# Side-chain edits in a nanobody designed against a bacterial GIY-YIG protein

The target was a bacterial GIY-YIG domain-containing protein.

Target sequence: MATKRNSRRFSVYVIELDRKVLEENKFREANPEHKPEKPCVYVGMTSRSPEKRFEQHLSGYKASKYPKRYGVRLRPRLFTRYNPMTYEEAQRQERHLAEKLRKRGYAVWQK

Starting nanobody, numbered sequentially along its chain: DVQLQASGGGSVQAGGSLRLSCVASQNLDNFYRMGWYRQVPGSQRERVALIGSSSTYYAGSVEGRFTISRDNAKNSIYLQMNNLKPEDSAVYYCRATTDNSYWGQGTQVTVSS

Modelled complex:
């Protein structure tokens, strides 16, 4: 039986976080190169649709702290072109996307 | 503990307007985020609009017609609903997010054809 990790059912996604997240010391400390005019974002991966995963974060179901507290919207233009992927591809793309956005001056949280 | 008091619902003809208000028992800066949700019987609550300190979000079905705003001096958020349609009929709830979530009592909006 093939596992769902071998299928192309995984997605990366980017959630914009309200800038109030900059009041979190750990978030700021993780983003010393953040340019003030660039958004704050959360980068993750999921076996669900990005839209369903966003709703899970907002509702608190298996949610990460910052998207639960500060999530405002998905940023589809930052991620839709990569999806769907295998599990391993999504893990690599999640890291790559987070690094790329940080280089562009975004403040990024990933899990 | 957080108390949220929502008001401003009512009945209106299609094309009409209503303004919802939600008064919090605390300064709004104590919350991570606030918003408006709506629910029709038999369906899940649907997110309508969110407001943070610097950003807003609207569901696609209401964008351009609804405006969320906040007034920190009055500990309140508002939802201005213009060009109302029958499909906007629902019970509307305000929500405040802290480490927990707090919900106001619903206010009924009914839009007649």
């Amino acid at each position: 039986m093939a596992t769902k990790r071998n299928s192309r059912r995984f997605s990366v996604y980017v959630i914009e976080l309200d800038r109030k997240v900059l009041e979190e010391n750990k978030f700021r400390e993780a983003n010393p190169e953040h340019k003030p005019e660039k958004p704050c974002v959360y980068v993750g991966m999921t076996s669900r649709s990005p839209e369903k995963r966003f709703e899970q974060h907002l509702s608190g179901y298996k949610a990460s702290k910052y998207p639960k507290r500060y999530g405002v919207r998905l940023r589809p233009r930052l991620f839709t072109r990569y999806n769907p992927m295998t599990y391993e591809e999504a893990q690599r793309q999640e890291r790559h996307l987070a690094e790329k956005l940080r280089k562009r001056g975004y403040a990024v949280w990933q899990k | 503990d957080v108390q949220l008091q929502a008001s401003g619902g009512g009945s209106v003809q299609a094309g009409g307007s209503l303004r919802l208000s939600c008064v919090a028992s605390q300064n709004l800066d104590n919350f991570y985020r606030m918003g408006w949700y709506r629910q029709v019987p038999g369906s899940q609550r649907e997110r309508v609009a969110l407001i943070g300190s610097s950003s807003t979000y609207y569901a696609g079905s209401v964008e351009g017609r609804f405006t969320i705003s906040r007034d920190n001096a009055k500990n309140s958020i508002y939802l201005q609903m213009n060009n109302l349609k029958p499909e906007d009929s629902a019970v509307y709830y305000c929500r405040a997010t802290t480490d927990n979530s707090y919900w106001g009592q619903g206010t009924q909006v009914t839009v007649s054809s």

All structures and binding outcomes described here were computed, and none was measured.

## 1. Positions 32, 33 and 54

The first variant had glutamine in place of Tyr32, glutamate in place of Arg33 and lysine in place of Ser54. Predicted binding was far weaker than for the starting nanobody, which remained the reference.

Tyr32 had lain against target Arg69 and Tyr70, Arg33 had hydrogen-bonded to the target backbone at Lys68, Arg69 and Gly71, and Ser54 had bonded to target Asp18. The variant could not be placed reliably, and no single edit could be blamed.

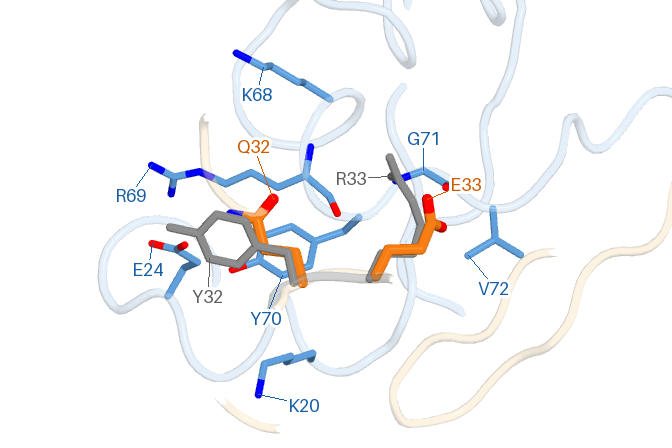
Glutamate in place of Arg33 and glutamine in place of Tyr32, overlaid on the reference pose, with old side chains gray, new ones orange and target residues, including Lys68 to Val72, blue. These views use one predicted model apiece and draw its polar contacts as dashes; the description keeps to bonds found in a majority of the models.

## 2. Positions 33, 53 and 99

Leucine in place of Arg33, arginine in place of Ser53 and glutamine in place of Asp99 were together strongly disfavored by the calculation.

No trustworthy complex emerged. Leucine could not supply the hydrogen bonds of Arg33, and glutamine lacked the charge that had paired Asp99 with target Arg69. Either loss may have mattered, as may the added bulk where Ser53 had bonded to target Asp18.

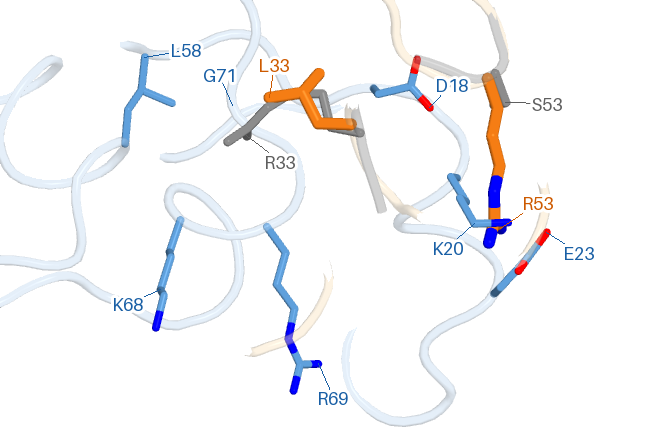
Leucine in place of Arg33 and arginine in place of Ser53, overlaid on the reference pose near target Asp18, Lys20, Lys68 and Arg69.

## 3. Position 55

Asparagine in place of Ser55 was predicted to be severely damaging.

This serine, in the binder's CDR2 loop, had bonded to target Asp18 through both backbone and hydroxyl while resting against target Val72. Asparagine only grazed target Glu16, Asp18 and Arg19, and binder Ser54 lost its packing against Arg19. The larger amide probably fitted poorly in a space suited to serine.

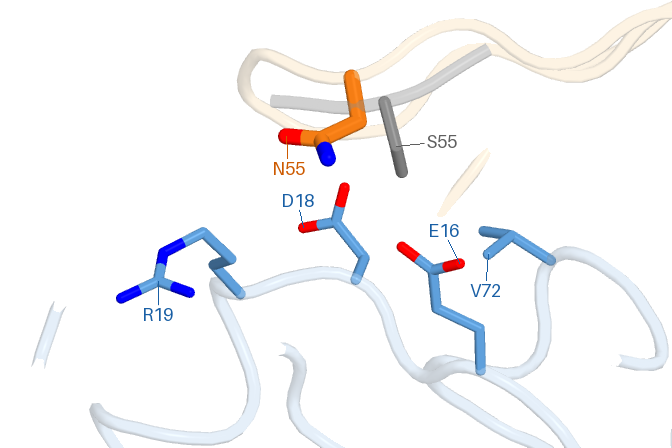
Asparagine in place of Ser55, with target Glu16, Asp18, Arg19 and Val72.

## 4. Position 50

With phenylalanine in place of Leu50, predicted binding was stronger, and this variant became the reference.

The CDR2 leucine had scarcely reached target Leu58, Gly71 and Val72, whereas the ring settled against Val72, a strand residue. Binder Ser53 gained packing against target Lys20 but lost its side-chain bond to Asp18. Binder Asp29 and Tyr57 also gave up contacts with target Lys20 and Val72, respectively. Better nonpolar packing plausibly outweighed these losses.

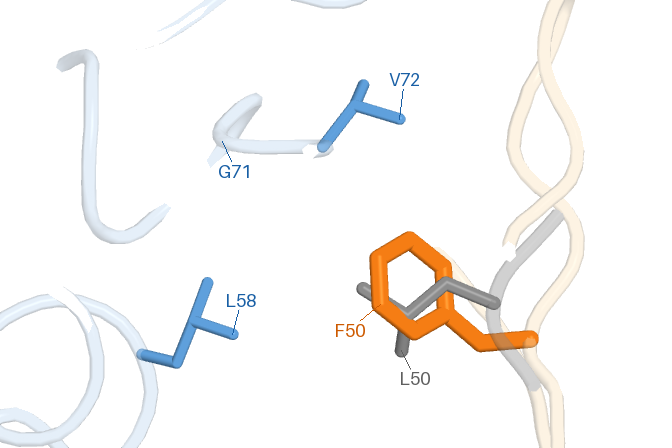
Phenylalanine in place of Leu50, with target Leu58, Gly71 and Val72.

## 5. Position 54

Histidine in place of Ser54 was favored by the calculation and joined Phe50 in the reference.

Serine's side-chain hydrogen bonds to target Asp18 and the Arg19 backbone disappeared, but the bond from the binder backbone to Asp18 survived. The imidazole ring lay across target Asp18, Arg19 and Lys20, suggesting that broader surface contact could more than replace the hydroxyl.

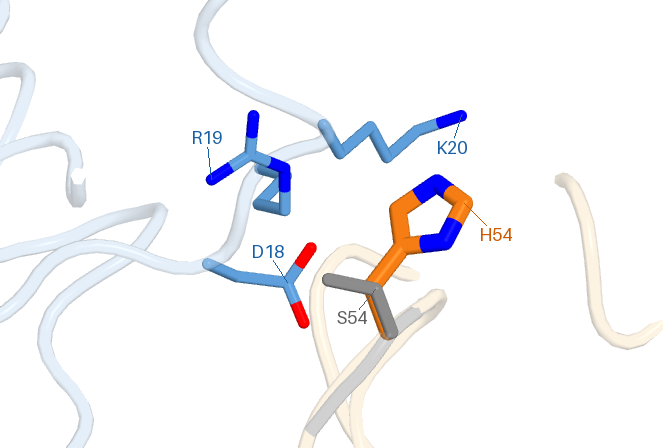
Histidine in place of Ser54, with target Asp18, Arg19 and Lys20.

## 6. Positions 32, 53 and 55

This variant combined tryptophan in place of Tyr32, tyrosine in place of Ser53 and lysine in place of Ser55. Its predicted binding was much weaker.

Some contacts looked attractive: Lys55 formed a salt bridge with target Glu16, and Tyr53 touched target Asp18, Lys20 and Tyr70. However, Trp32 lacked tyrosine's hydrogen bond to target Arg69, binder Asp99 lost its links to target Lys68 and Arg69, and His54 no longer rested on target Arg19. The gains apparently failed to compensate, although the edits' separate effects remained unknown.

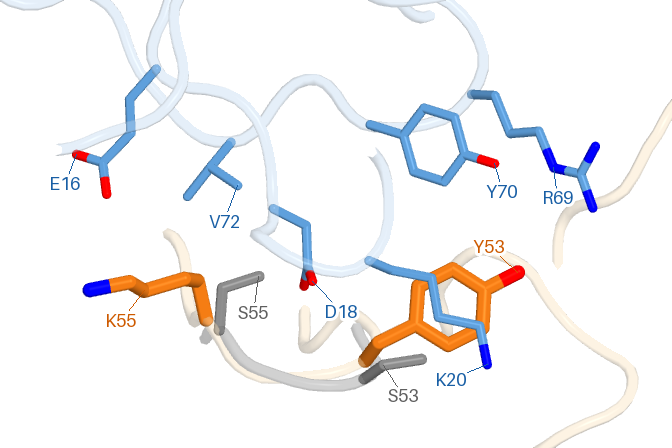
Tyrosine in place of Ser53 and lysine in place of Ser55, with target Glu16, Asp18, Lys20, Tyr70 and Val72.

## 7. Position 55

Asparagine in place of Ser55, now alongside Phe50 and His54, was again heavily disfavored by the calculation.

This time it stayed engaged, keeping the backbone bond to target Asp18 and adding bonds to target Glu16 and the Arg19 backbone. The serine hydroxyl's bond to Asp18 was gone, but the contacts alone did not explain so large a penalty. Crowding remained a possible cause.

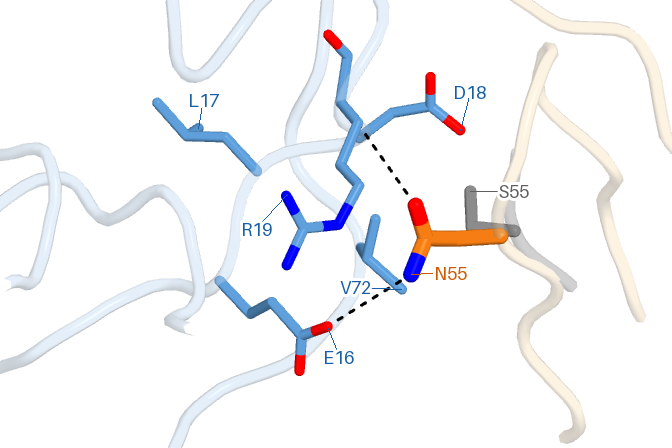
Asparagine in place of Ser55, with target Glu16 to Arg19 and Val72.

## 8. Position 33

Aspartate in place of Arg33 made predicted binding far weaker.

The variant had no dependable binding geometry. Arginine had reached from CDR1 to the target backbone at Lys68, Arg69 and Gly71, around the end of a helix. A short carboxylate cannot donate hydrogen bonds to backbone carbonyls and was probably repelled by them.

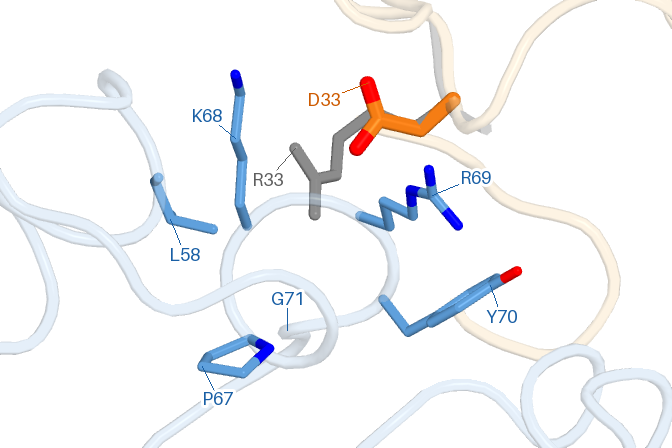
Aspartate in place of Arg33, overlaid on the reference pose near target Leu58 and Pro67 to Gly71.

## 9. Positions 33, 52 and 98

Histidine in place of Arg33, serine in place of Gly52 and glycine in place of Thr98 were jointly predicted to be advantageous. All three passed into the reference.

His33 kept a bond to the backbone of target Lys68 and leaned on target Leu58. Ser52 hydrogen-bonded to target Asp18, which glycine had hardly touched, while position 98 made little contact before or after.

Elsewhere, framework Tyr37 engaged target Glu55, and binder Arg47 traded its salt bridge with that glutamate for a bond to the target's Val72 backbone. Binder Tyr32 left target Tyr70, and Asp99 lost its salt bridge to target Arg69. The benefit could not be assigned to any one edit.

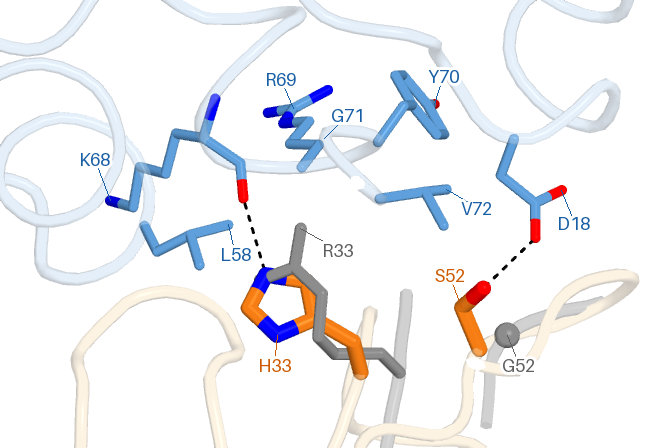
Histidine in place of Arg33 and serine in place of Gly52, with target Asp18, Leu58 and Lys68 to Val72.

## 10. Position 99

Glutamate in place of Asp99 left predicted binding essentially unchanged, and the reference kept aspartate.

Both residues bonded to target Lys68 through the CDR3 backbone. With the salt bridge already absent, the length of the acidic side chain probably mattered little.

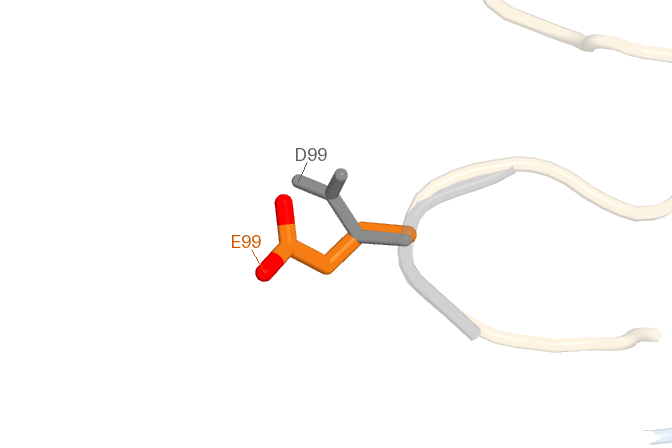
Glutamate in place of Asp99, with no target residue near enough to be drawn.

## 11. Position 33

Tyrosine in place of His33 was predicted to be highly damaging.

Histidine had fitted against target Leu58 while bonding to the Lys68 backbone, but the variant's placement was too uncertain to assign contacts. Since both arginine and histidine had been accommodated, the long, rigid phenol may have been unable to position its donor group without a clash.

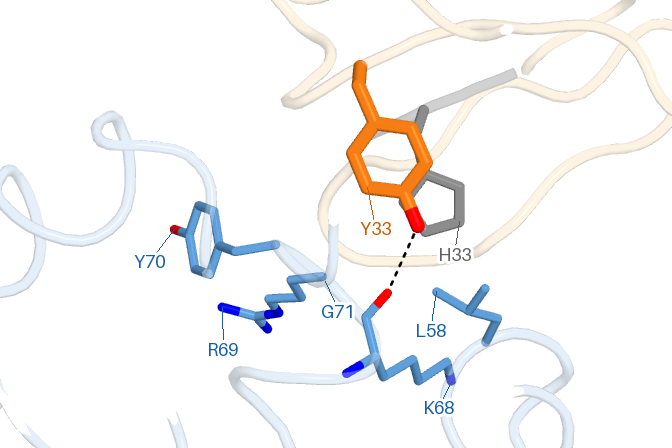
Tyrosine in place of His33, with target Leu58 and Lys68 to Gly71.

## 12. Position 54

Aspartate in place of His54 was predicted to be tolerated, with no clear gain, so histidine stayed.

The ring's contacts with target Asp18 and Lys20 vanished, and a negative charge now sat close to Asp18. These changes did not account for the neutral outcome, although the preserved backbone bond to Asp18 may have kept the loop seated.

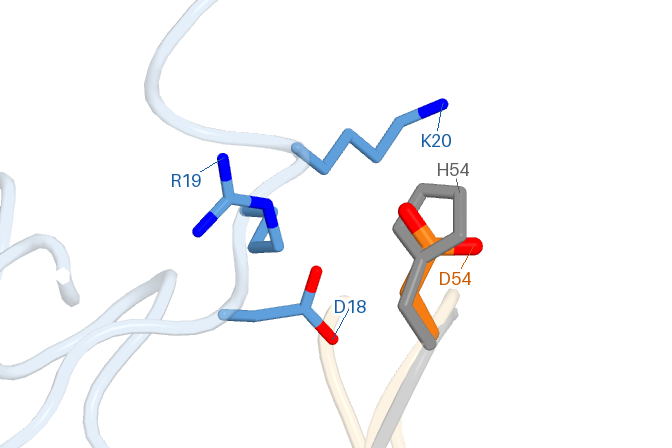
Aspartate in place of His54, with target Asp18, Arg19 and Lys20.

## 13. Positions 32, 57 and 95

With tryptophan in place of Tyr32, tryptophan in place of Tyr57 and isoleucine in place of Arg95, predicted binding was weaker.

Arg95 in CDR3 had formed a salt bridge with target Glu55 and touched Ser59, whereas isoleucine found no lasting partner. Trp32 reached target Tyr70 but lacked the hydrogen bond to Arg69. Trp57 gained contact with target Val72 as binder Phe50 lost it, and binder Arg47 returned to target Glu55. The lost polar contacts were a plausible cause, but no edit was tested alone.

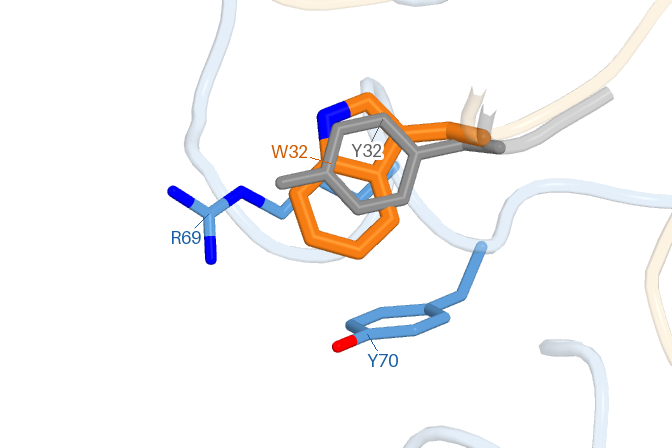
Tryptophan in place of Tyr32, with target Arg69 and Tyr70.

## 14. Position 50

Tyrosine in place of Phe50 was neither favored nor disfavored by the calculation and was not carried forward.

The ring still covered target Val72, and it added packing and a backbone hydrogen bond at target Gly71. That bond may only have repaid the cost of stripping water from the hydroxyl.

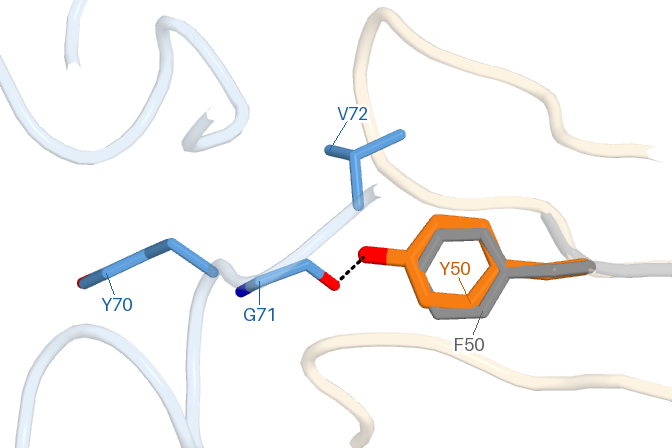
Tyrosine in place of Phe50, with target Tyr70, Gly71 and Val72.

## 15. Positions 53, 54 and 55

Glutamine in place of Ser53, arginine in place of His54 and alanine in place of Ser55 gave about the same predicted binding, and the reference stood.

All three positions kept their backbone bonds to target Asp18. Arg54 added a salt bridge to target Glu23, and binder Phe50 reached target Leu58. Ala55 lacked the hydroxyl bond but still touched target Val72. Set beside the asparagine variants, this suggested that small size mattered most at position 55, though gains and losses could have cancelled.

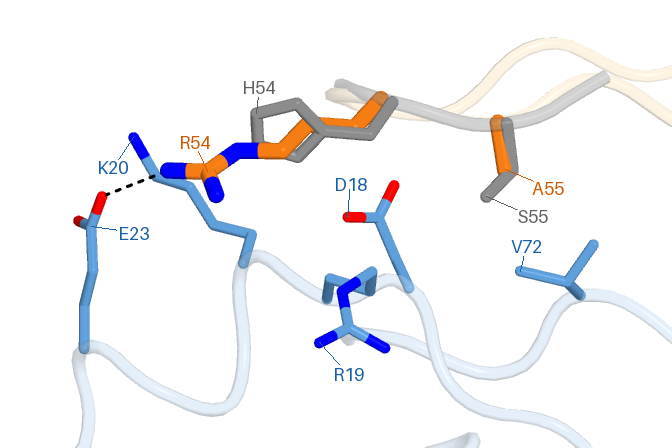
Arginine in place of His54 and alanine in place of Ser55, with target Asp18, Lys20, Glu23 and Val72.

## 16. Position 32

Serine in place of Tyr32 weakened predicted binding sharply.

Tyrosine had both hydrogen-bonded to target Arg69 and lain against it, and without it no reliable complex was obtained. Serine retained a hydroxyl but presumably lacked the reach and flat surface that suit an arginine partner.

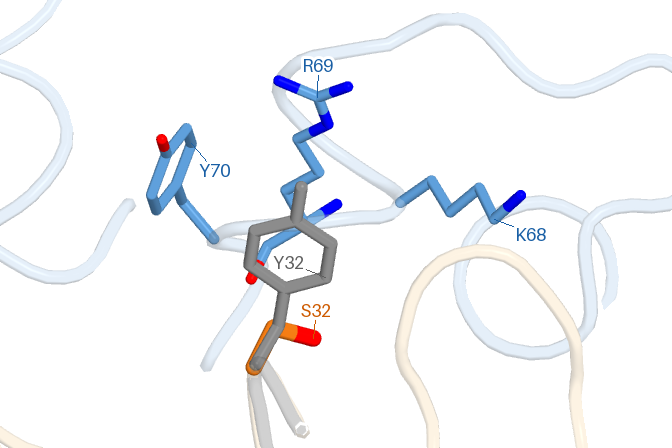
Serine in place of Tyr32, overlaid on the reference pose near target Lys68, Arg69 and Tyr70.

## 17. Positions 32, 52 and 97

Aspartate in place of Tyr32, lysine in place of Ser52 and glutamine in place of Thr97 were together predicted to be very damaging.

In the reference, Tyr32 had held target Arg69, Ser52 had bonded to target Asp18, and Thr97 had contacted target Lys68 and the Leu58 backbone. The variant's own contacts could not be established. Losing the tyrosine ring might have sufficed, judging by variant 16, but the two longer side chains could also have interfered.

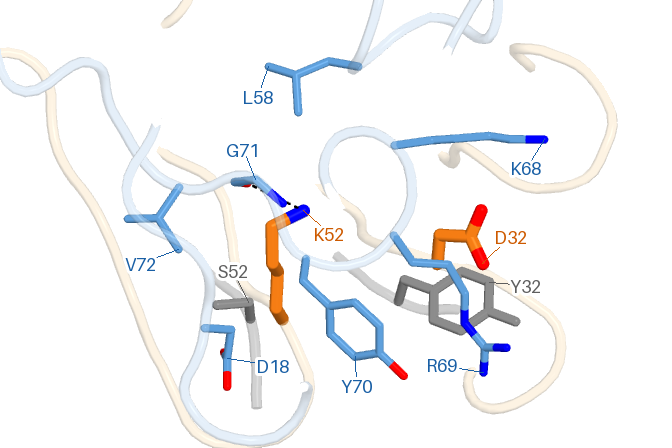
Lysine in place of Ser52 and aspartate in place of Tyr32, with target Asp18, Leu58 and Lys68 to Val72.

## The resulting design and the target's preferences

Variant 9 was the best design overall, with far stronger predicted binding than the starting nanobody. It carried histidine in place of Arg33, phenylalanine in place of Leu50, serine in place of Gly52, histidine in place of Ser54 and glycine in place of Thr98.

Final sequence: DVQLQASGGGSVQAGGSLRLSCVASQNLDNFYHMGWYRQVPGSQRERVAFISSHSTYYAGSVEGRFTISRDNAKNSIYLQMNNLKPEDSAVYYCRATGDNSYWGQGTQVTVSS

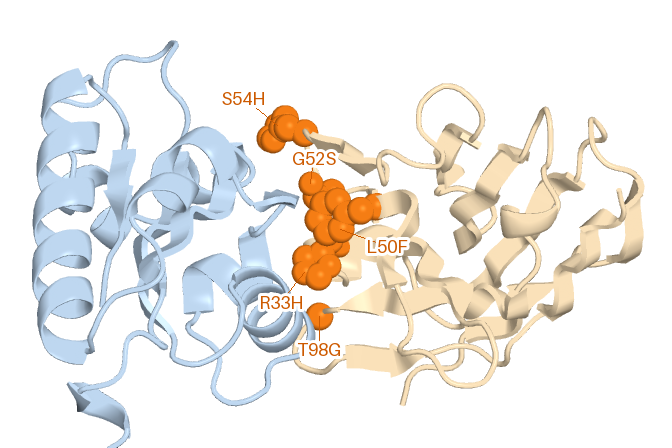
The final complex, with the target pale blue, the binder pale orange and side chains that differ from the start shown as orange spheres.

The predictions favored a CDR2 loop that surrounded target Asp18 with hydrogen bonds, from Ser52 and the backbone of positions 53 to 55. Position 55 appeared to need a small side chain, while position 54 accepted histidine, aspartate or, among other edits, arginine. Phenylalanine or tyrosine at position 50 suited target Val72.

In CDR1, the calculations favored tyrosine at position 32 against target Arg69, and histidine or arginine at position 33 to donate hydrogen bonds to the target backbone around Lys68. Binder Tyr37, Arg47, Arg95 and Thr97 extended the modelled interface over the target helix bearing Glu55 and Leu58.

The predictions argued directly against serine at binder position 32, aspartate or tyrosine at 33 and asparagine at 55. Tryptophan at 32, lysine at 52 or 55 and isoleucine at 95 were suspect only as members of disfavored combinations. Extra hydrogen bonds or salt bridges did not by themselves ensure stronger predicted binding, which seemed to depend on side chains that fitted the space and preserved the central contacts.